The binder covers a patch on a MarR family DNA-binding transcriptional regulator, made up of the exposed face of a helix, the loop leading into it, and a neighbouring pair of strands. The patch mixes nonpolar and small polar side chains with several arginines.

Target sequence: MTTPEQPLEPMSPHEEALVRELARVMLVLPRAVDADMMREQRLPLSEYTTLMHLSEAADRRMRMSELASVCNLSLSGMTRIVARLETQGLVGRERCAEDARGWNAVLTDQGLARLQEAWPAHLASVRRHVLDHVDADDLTRLLGVMRRIAT

The starting design is a helical minibinder of 91 residues: HKKPKKKLTKEDLEEIASDVFFEITPGMDPLKDDLADVLKEFRKRFKARVKEEADPEKDEEEEALIREVKQEALEDLEENFYDRKAIKEAQ

Here is the predicted structure of the unmutated complex.
């Protein structure tokens, strides 16, 4: 019997610190941006993100399952968010043309206007919590690293 | 005209639940409707959709997923019912 690979080396102190800080950022950053959005716009980050993805979609509509995927949410979570946006008149619904049982979420004109109203607050929040901490030299290296990690 | 029946994944069940949720909520009026009747209609439609798509001989894992997804969707529907009620009462 043979083992195809060597035992893994333990993480170095710097490697462990990086992994721990990355995990912390993934937890803290969305909460910080959400808090800013709630304070400035009374619009949760999850709702803002939903409006943004719909605004970028063809004809401002997207299948519910696809929207959940791009928002990195379960379909049950996405259903809850879209339902709240619909009661506010910001998002509509329609049956999918090629799948009569499926639903598209549709950004309304009011939803687009709401997104446009809110995005300066989102930008300011992202600058304060992320971009202001990254100088030009670090930005290029960090972007390259993050793309490799995210593939 | 019908898809072949299959073992349903959690994602399949969530899609069914989302579809049924959006069939029900346009006609929902929280000032006039009884929440219990709304939840009963969801259970009825969800069950019918699962029967149409699932292999009739479901294993224990699939049955547990069906119960889990159904319960979560019912809670979401109840929350939406009360959210709509709060909005209408504030108007």
């Amino acid at each position: 019997m043979t083992t195809p690979e060597q035992p893994l080396e333990p993480m170095s102190p710097h490697e462990e610190a990086l992994v721990r800080e990355l995990a912390r950022v993934m937890l803290v950053l969305p909460r910080a941006v959400d808090a800013d959005m709630m304070r400035e716009q009374r619009l949760p980050l999850s709702e803002y993100t939903t409006l943004m993805h719909l605004s970028e979609a063809a004809d401002r509509r997207m299948r519910m399952s696809e929207l959940a995927s791009v928002c990195n949410l379960s379909l049950s979570g996405m259903t809850r968010i879209v339902a709240r946006l619909e009661t506010q008149g910001l998002v509509g619904r329609e049956r999918c043309a090629e799948d009569a049982r499926g639903w598209n979420a549709v950004l309304t004109d009011q939803g687009l206007a709401r997104l446009q109203e809110a995005w300066p607050a989102h930008l300011a929040s992202v600058r304060r919590h992320v971009l202001d901490h990254v100088d030009a030299d670090d930005l290029t290296r960090l972007l390259g690293v993050m793309r490799r990690i995210a593939t | 005209h019908k898809k072949p029946k299959k073992k349903l994944t959690k994602e399949d069940l969530e899609e069914i639940a989302s579809d049924v949720f959006f069939e029900i909520t346009p006609g929902m009026d929280p000032l006039k409707d009884d929440l219990a009747d709304v939840l009963k209609e969801f259970r009825k439609r969800f069950k019918a959709r699962v029967k149409e798509e699932a292999d009739p001989e479901k294993d224990e894992e699939e049955e547990a997923l069906i119960r889990e997804v159904k319960q979560e969707a019912l809670e979401d529907l109840e929350e939406n019912f009360y959210d709509r009620k709060a909005i209408k009462e504030a108007q």

All structures and binding effects described here come from computation, not experiment. Each candidate is made from the working design, the best so far, and is compared with it.

The first candidate carries E23M. Glu23, in the binder's first helix, forms a salt bridge with the target's Arg95. The mutation is predicted to be neutral and is not kept. Methionine only grazes the arginine, which suggests that this ion pair contributes little.

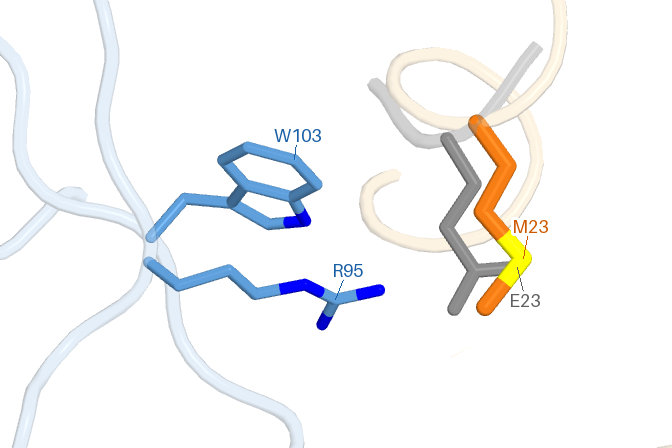
E23M beside the target's Arg95 and Trp103, with the old side chain gray, the new one orange and target residues blue. Throughout, dashed lines are the polar contacts of just the one model drawn; only those that persist from model to model count as bonds in the text.

D83Q removes the charge from Asp83, which pairs with the target's Arg84 from the binder's third helix. The change is predicted to be harmless, though no improvement, and aspartate stays. Glutamine hardly reaches the arginine. Exposed salt bridges often add little because water solvates the separated charges well.

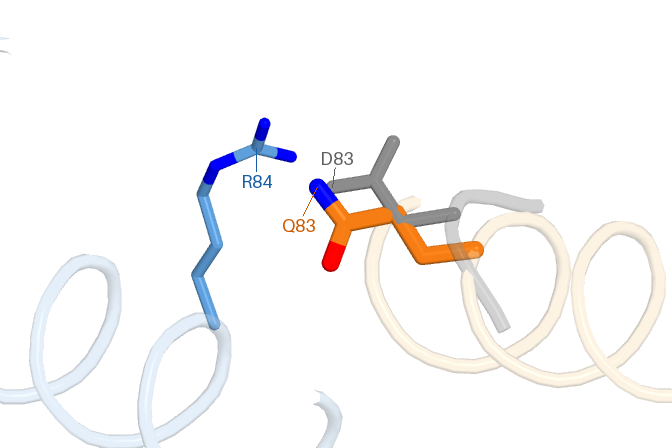
D83Q next to the target's Arg84.

Next comes F22H+E52K. The binder's Phe22 nestles among the target's Met64, Thr79, Val82, Arg93 and Trp103, with a backbone hydrogen bond to Arg93. Glu52, in the second helix, pairs with the target's Arg101. The predicted loss is large, and the pair is discarded. No reliable binding arrangement emerges. A polar ring in a largely nonpolar pocket could be responsible, as could a lysine facing an arginine.

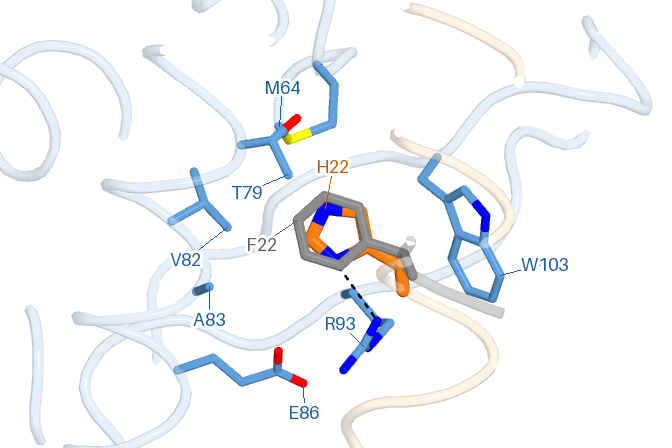
F22H among the target's Met64, Thr79, Val82, Arg93 and Trp103.

F21L+P26D alters two first-helix residues: Phe21 lies against the target's Thr79 and Ala83, and Pro26 against its Arg93. This candidate is predicted to bind worse and is dropped. Its placement is uncertain, but both mutations may give up nonpolar contact.

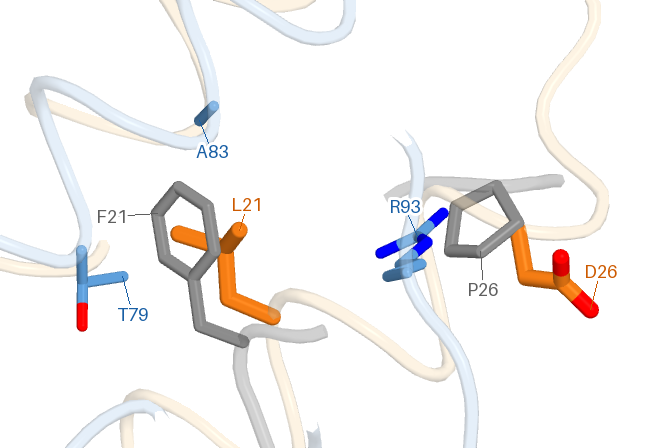
F21L+P26D with the target's Thr79, Ala83 and Arg93.

In E14D+N80E, both original residues make only glancing contact, Glu14 with the target's Ser74, Leu75 and Ser76, and Asn80 with its Ala83, Arg84 and Thr87. The combination is predicted to be deleterious and is set aside. The complex cannot be modelled with confidence, and such faint starting contacts do not explain the result.

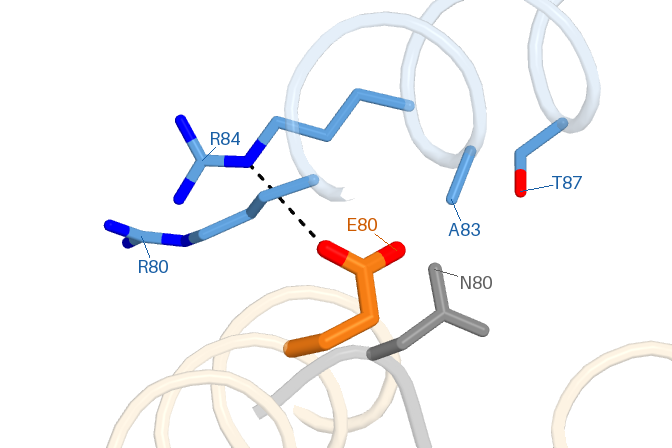
N80E near the target's Arg80, Ala83, Arg84 and Thr87.

S18Y+E53D enlarges Ser18, which touches the target's Leu75 and hydrogen-bonds to its Thr79, and shortens Glu53, a salt-bridge partner of the target's Arg101. Predicted binding is far worse, so neither is kept. With no dependable structure, the cause is open: the rigid ring may not fit, or aspartate may fall short of the arginine.

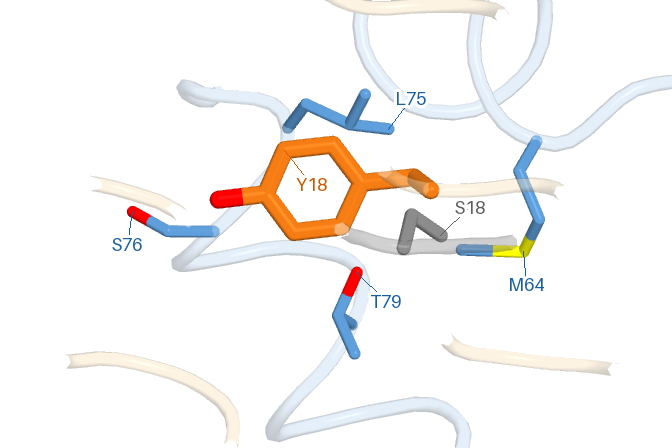
S18Y beside the target's Met64, Leu75, Ser76 and Thr79.

F22T+R49E replaces the pocket phenylalanine along with the binder's Arg49, which rests against the target's like-charged Arg101. The pair is predicted to be very harmful and is rejected. The binder finds no well-defined position. Since the charge reversal should relieve repulsion, threonine's inability to fill the pocket is the likelier cause, though it is not isolated.

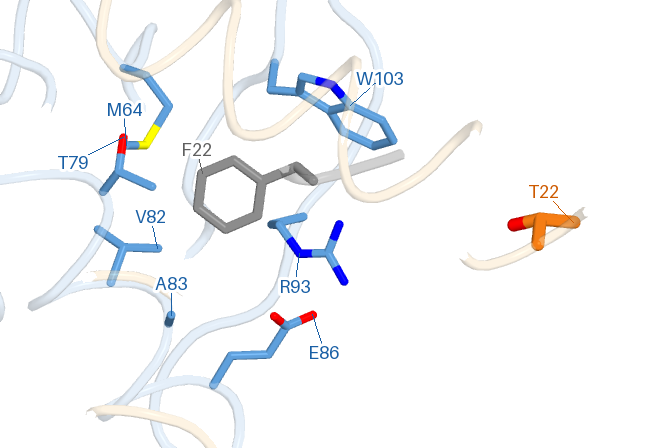
F22T, laid onto the earlier design's pose, among the target's Met64, Thr79, Val82, Arg93 and Trp103.

E14L puts a nonpolar side chain where Glu14 skims the target's Ser74, Leu75 and Ser76. The result is a predicted loss, and glutamate remains. The binding mode becomes uncertain. Both replacements tried here accompany a loss, for reasons the contacts do not reveal.

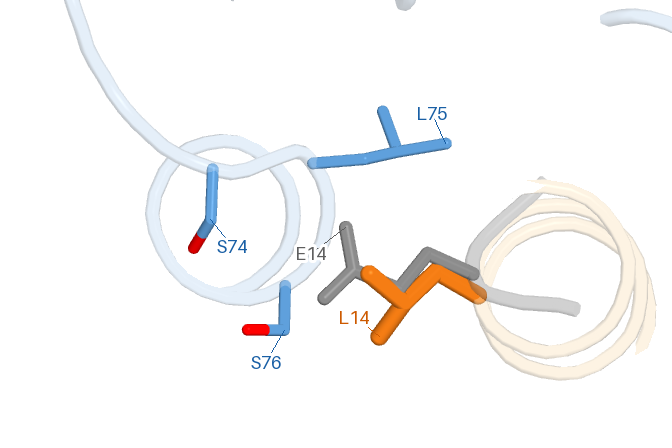
E14L near the target's Ser74, Leu75 and Ser76.

F21Y adds a hydroxyl to the binder ring that covers the target's Thr79 and Ala83. On this working design it is predicted to be harmful, and it is not adopted. No trustworthy complex is obtained, so there is no evidence of a specific clash.

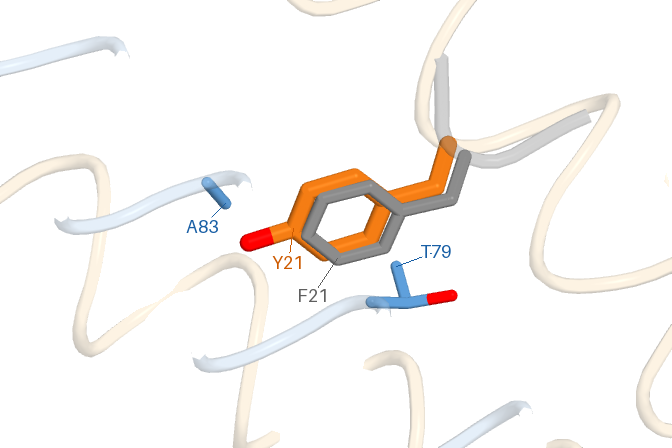
F21Y over the target's Thr79 and Ala83.

F21L+E79A swaps the same ring for leucine and truncates the binder's Glu79, which pairs with the target's Arg80. The candidate is predicted to bind much worse and is abandoned. Its position is unresolved. The drop exceeds that of F21L+P26D, hinting that the acid matters, although E79A is never tested alone.

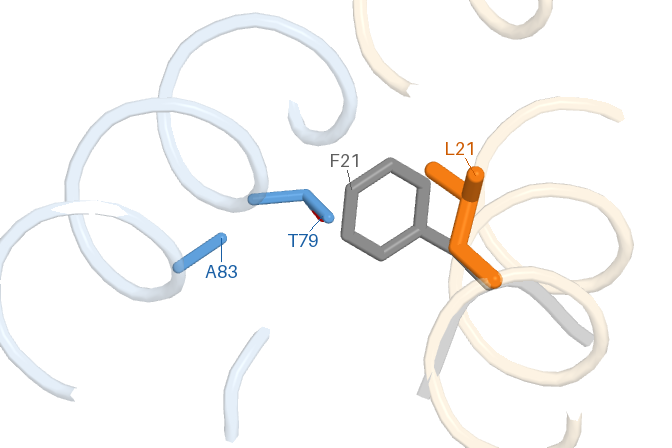
F21L over the target's Thr79 and Ala83.

F22S+E52Q places serine in the pocket that Phe22 fills and neutralizes Glu52, a partner of the target's Arg101. A large predicted loss rules it out. Again no convincing complex forms. All three Phe22 replacements fare badly with different companion mutations, which points to the lost phenyl ring as the common cause.

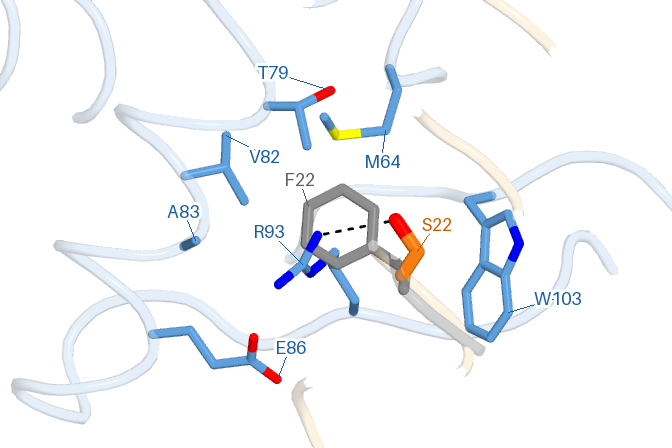
F22S among the target's Met64, Thr79, Val82, Arg93 and Trp103.

D83Y exchanges the aspartate paired with the target's Arg84 for an aromatic residue. It is predicted to be beneficial, and this candidate becomes the working design. Tyrosine lies along the target's Arg84, Thr87 and Gln88 and hydrogen-bonds to Gln88, while the binder's Asp76 loses its salt bridge to the target's Arg80. Glutamine brought no gain here, so the ring's broad contact probably matters more than removal of the charge.

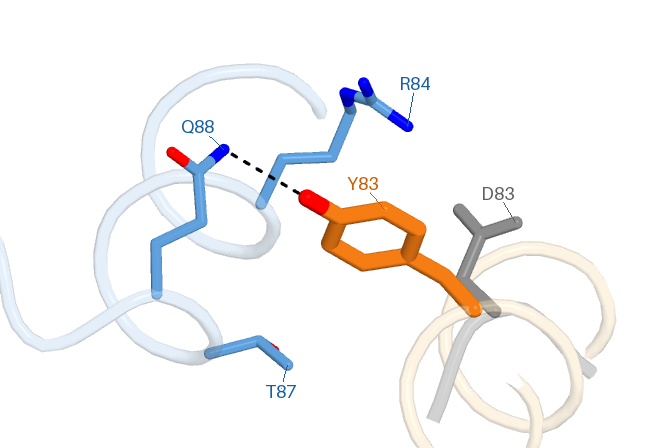
D83Y against the target's Arg84, Thr87 and Gln88.

D76N+N80L changes two third-helix residues. Asp76 now simply leans on the target's Arg80, while Asn80 hydrogen-bonds to the target's Thr87 and the backbone of its Ala83. The candidate is predicted to bind better, and both mutations are carried forward. Asn76 keeps the arginine contact and adds hydrogen bonds to the side chain and backbone of the target's Ser76, while Leu80 covers its Ala83. Either could supply the gain, which comes despite the binder's Glu15 and Glu52 losing salt bridges to the target's Arg63 and Arg101, respectively.

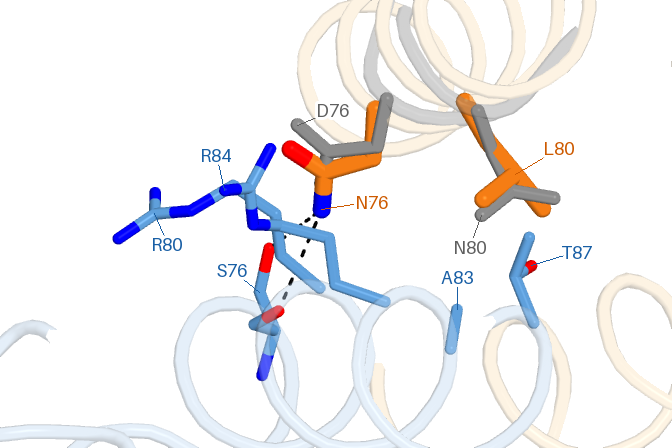
D76N+N80L with the target's Ser76, Arg80, Ala83, Arg84 and Thr87.

E15D+R84M follows. The binder's Glu15 touches the target's Leu75 and now pairs with its Arg101, while the binder's Arg84 contacts and hydrogen-bonds to the target's Thr87. The mutations are predicted to be deleterious together and are left behind. Asp15 loses the salt bridge and scarcely reaches the leucine, and Met84 keeps its contact but not the hydrogen bond. Either loss could account for the result.

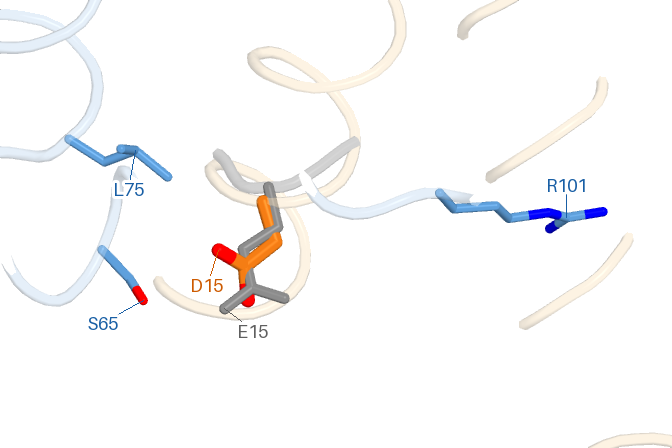
E15D near the target's Ser65, Leu75 and Arg101.

S18M+A48K replaces Ser18, which meets the target's Leu75 and Thr79, and the second helix's Ala48, which has no lasting target contact. This is a predicted gain, and both mutations join the working design. Met18 gives up serine's hydrogen bond but reaches the target's Met64 and Trp103 as well as Leu75 and Thr79. The binder's Phe22 slips away from the target's Val82. Lys48 makes no consistent contact, so methionine is the likelier contributor, perhaps bending into a space that tyrosine could not fit.

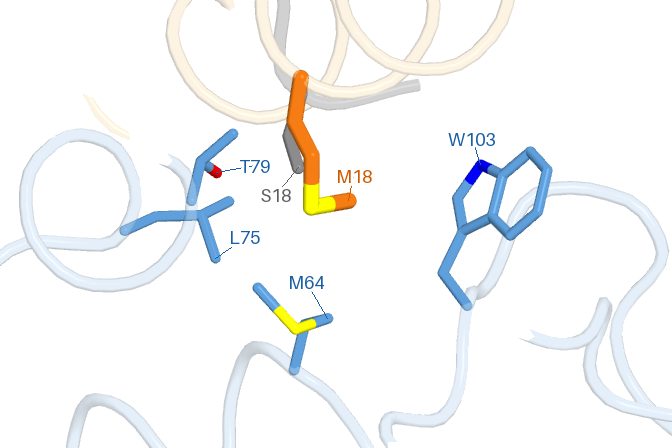
S18M among the target's Met64, Leu75, Thr79 and Trp103.

K3G+F21Y combines a change at Lys3, in a binder loop with no regular target contact, with another at Phe21, still over the target's Thr79 and Ala83. The pair is predicted to be neutral and is not retained. Tyrosine keeps both contacts, though the binder's Asn76 loses its hydrogen bond to the target backbone. The earlier predicted loss from F21Y therefore seems to depend on the rest of the sequence.

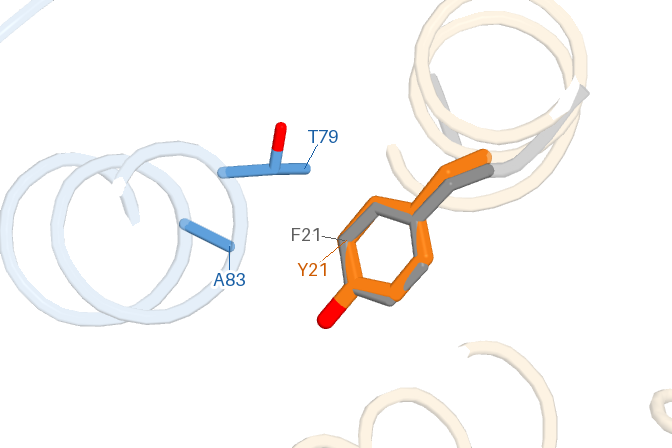
F21Y against the target's Thr79 and Ala83.

E79D shortens the binder glutamate that lies along the target's Arg80 and pairs with it. Predicted binding is essentially unchanged, so glutamate stays. Aspartate gives up the close packing but forms salt bridges with the target's Arg80 and Arg84. Charge appears to matter more here than length.

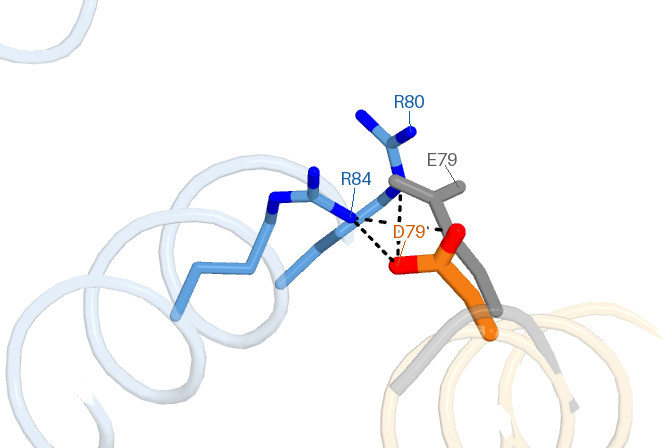
E79D with the target's Arg80 and Arg84.

E72L+Y83F removes two hydrogen-bonding groups from the binder. Glu72 touches and bonds to the target's Ser76, while Tyr83 lies on its Arg84 and Thr87 and bonds to Gln88. The pair is predicted to be harmless but no better, and the working design stands. Leu72 only brushes the serine, whereas Phe83 contacts the same stretch as tyrosine. This supports the idea that the ring matters more than its hydroxyl.

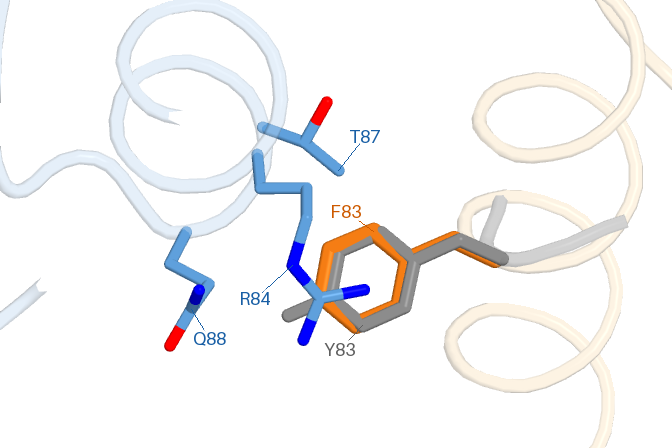
Y83F against the target's Arg84, Thr87 and Gln88.

The best design overall carries S18M+A48K+D76N+N80L+D83Y. It is predicted to bind far better than the starting design, and its interface is modelled with confidence.

Final sequence: HKKPKKKLTKEDLEEIAMDVFFEITPGMDPLKDDLADVLKEFRKRFKKRVKEEADPEKDEEEEALIREVKQEALENLEELFYYRKAIKEAQ

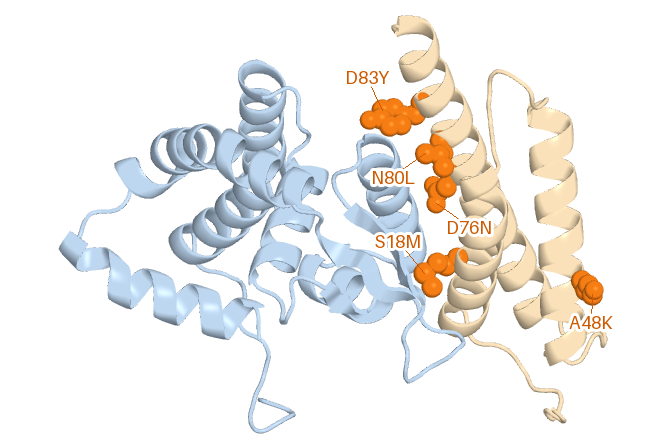
The final complex, with the target pale blue, the binder pale orange and side chains that differ from the start as orange spheres.

The predictions favor a binder that fills this target's nonpolar patch from its first helix. That means phenylalanine at position 22, flexible methionine at 18 reaching toward the target's Met64 and Trp103, and an aromatic ring, most reliably phenylalanine, at 21. On the third helix, they favor an aromatic residue at 83 along the target's Arg84, Thr87 and Gln88, and an acid at 79 facing its Arg80. Asparagine at 76 and leucine at 80 are favored as a pair, offering hydrogen bonds to the target's Ser76 and nonpolar cover for its Ala83.

The predictions argue against small or polar residues at binder position 22 and against replacing Glu14. Less certainly, because these mutations came with others, they disfavor tyrosine at 18, leucine at 21, alanine at 79, shorter acids at 15 and 53, and replacing the binder's Arg84. Although the target is rich in arginine, the salt bridges from positions 23 and 83 appear dispensable, and the predicted gains all come with broader nonpolar contact.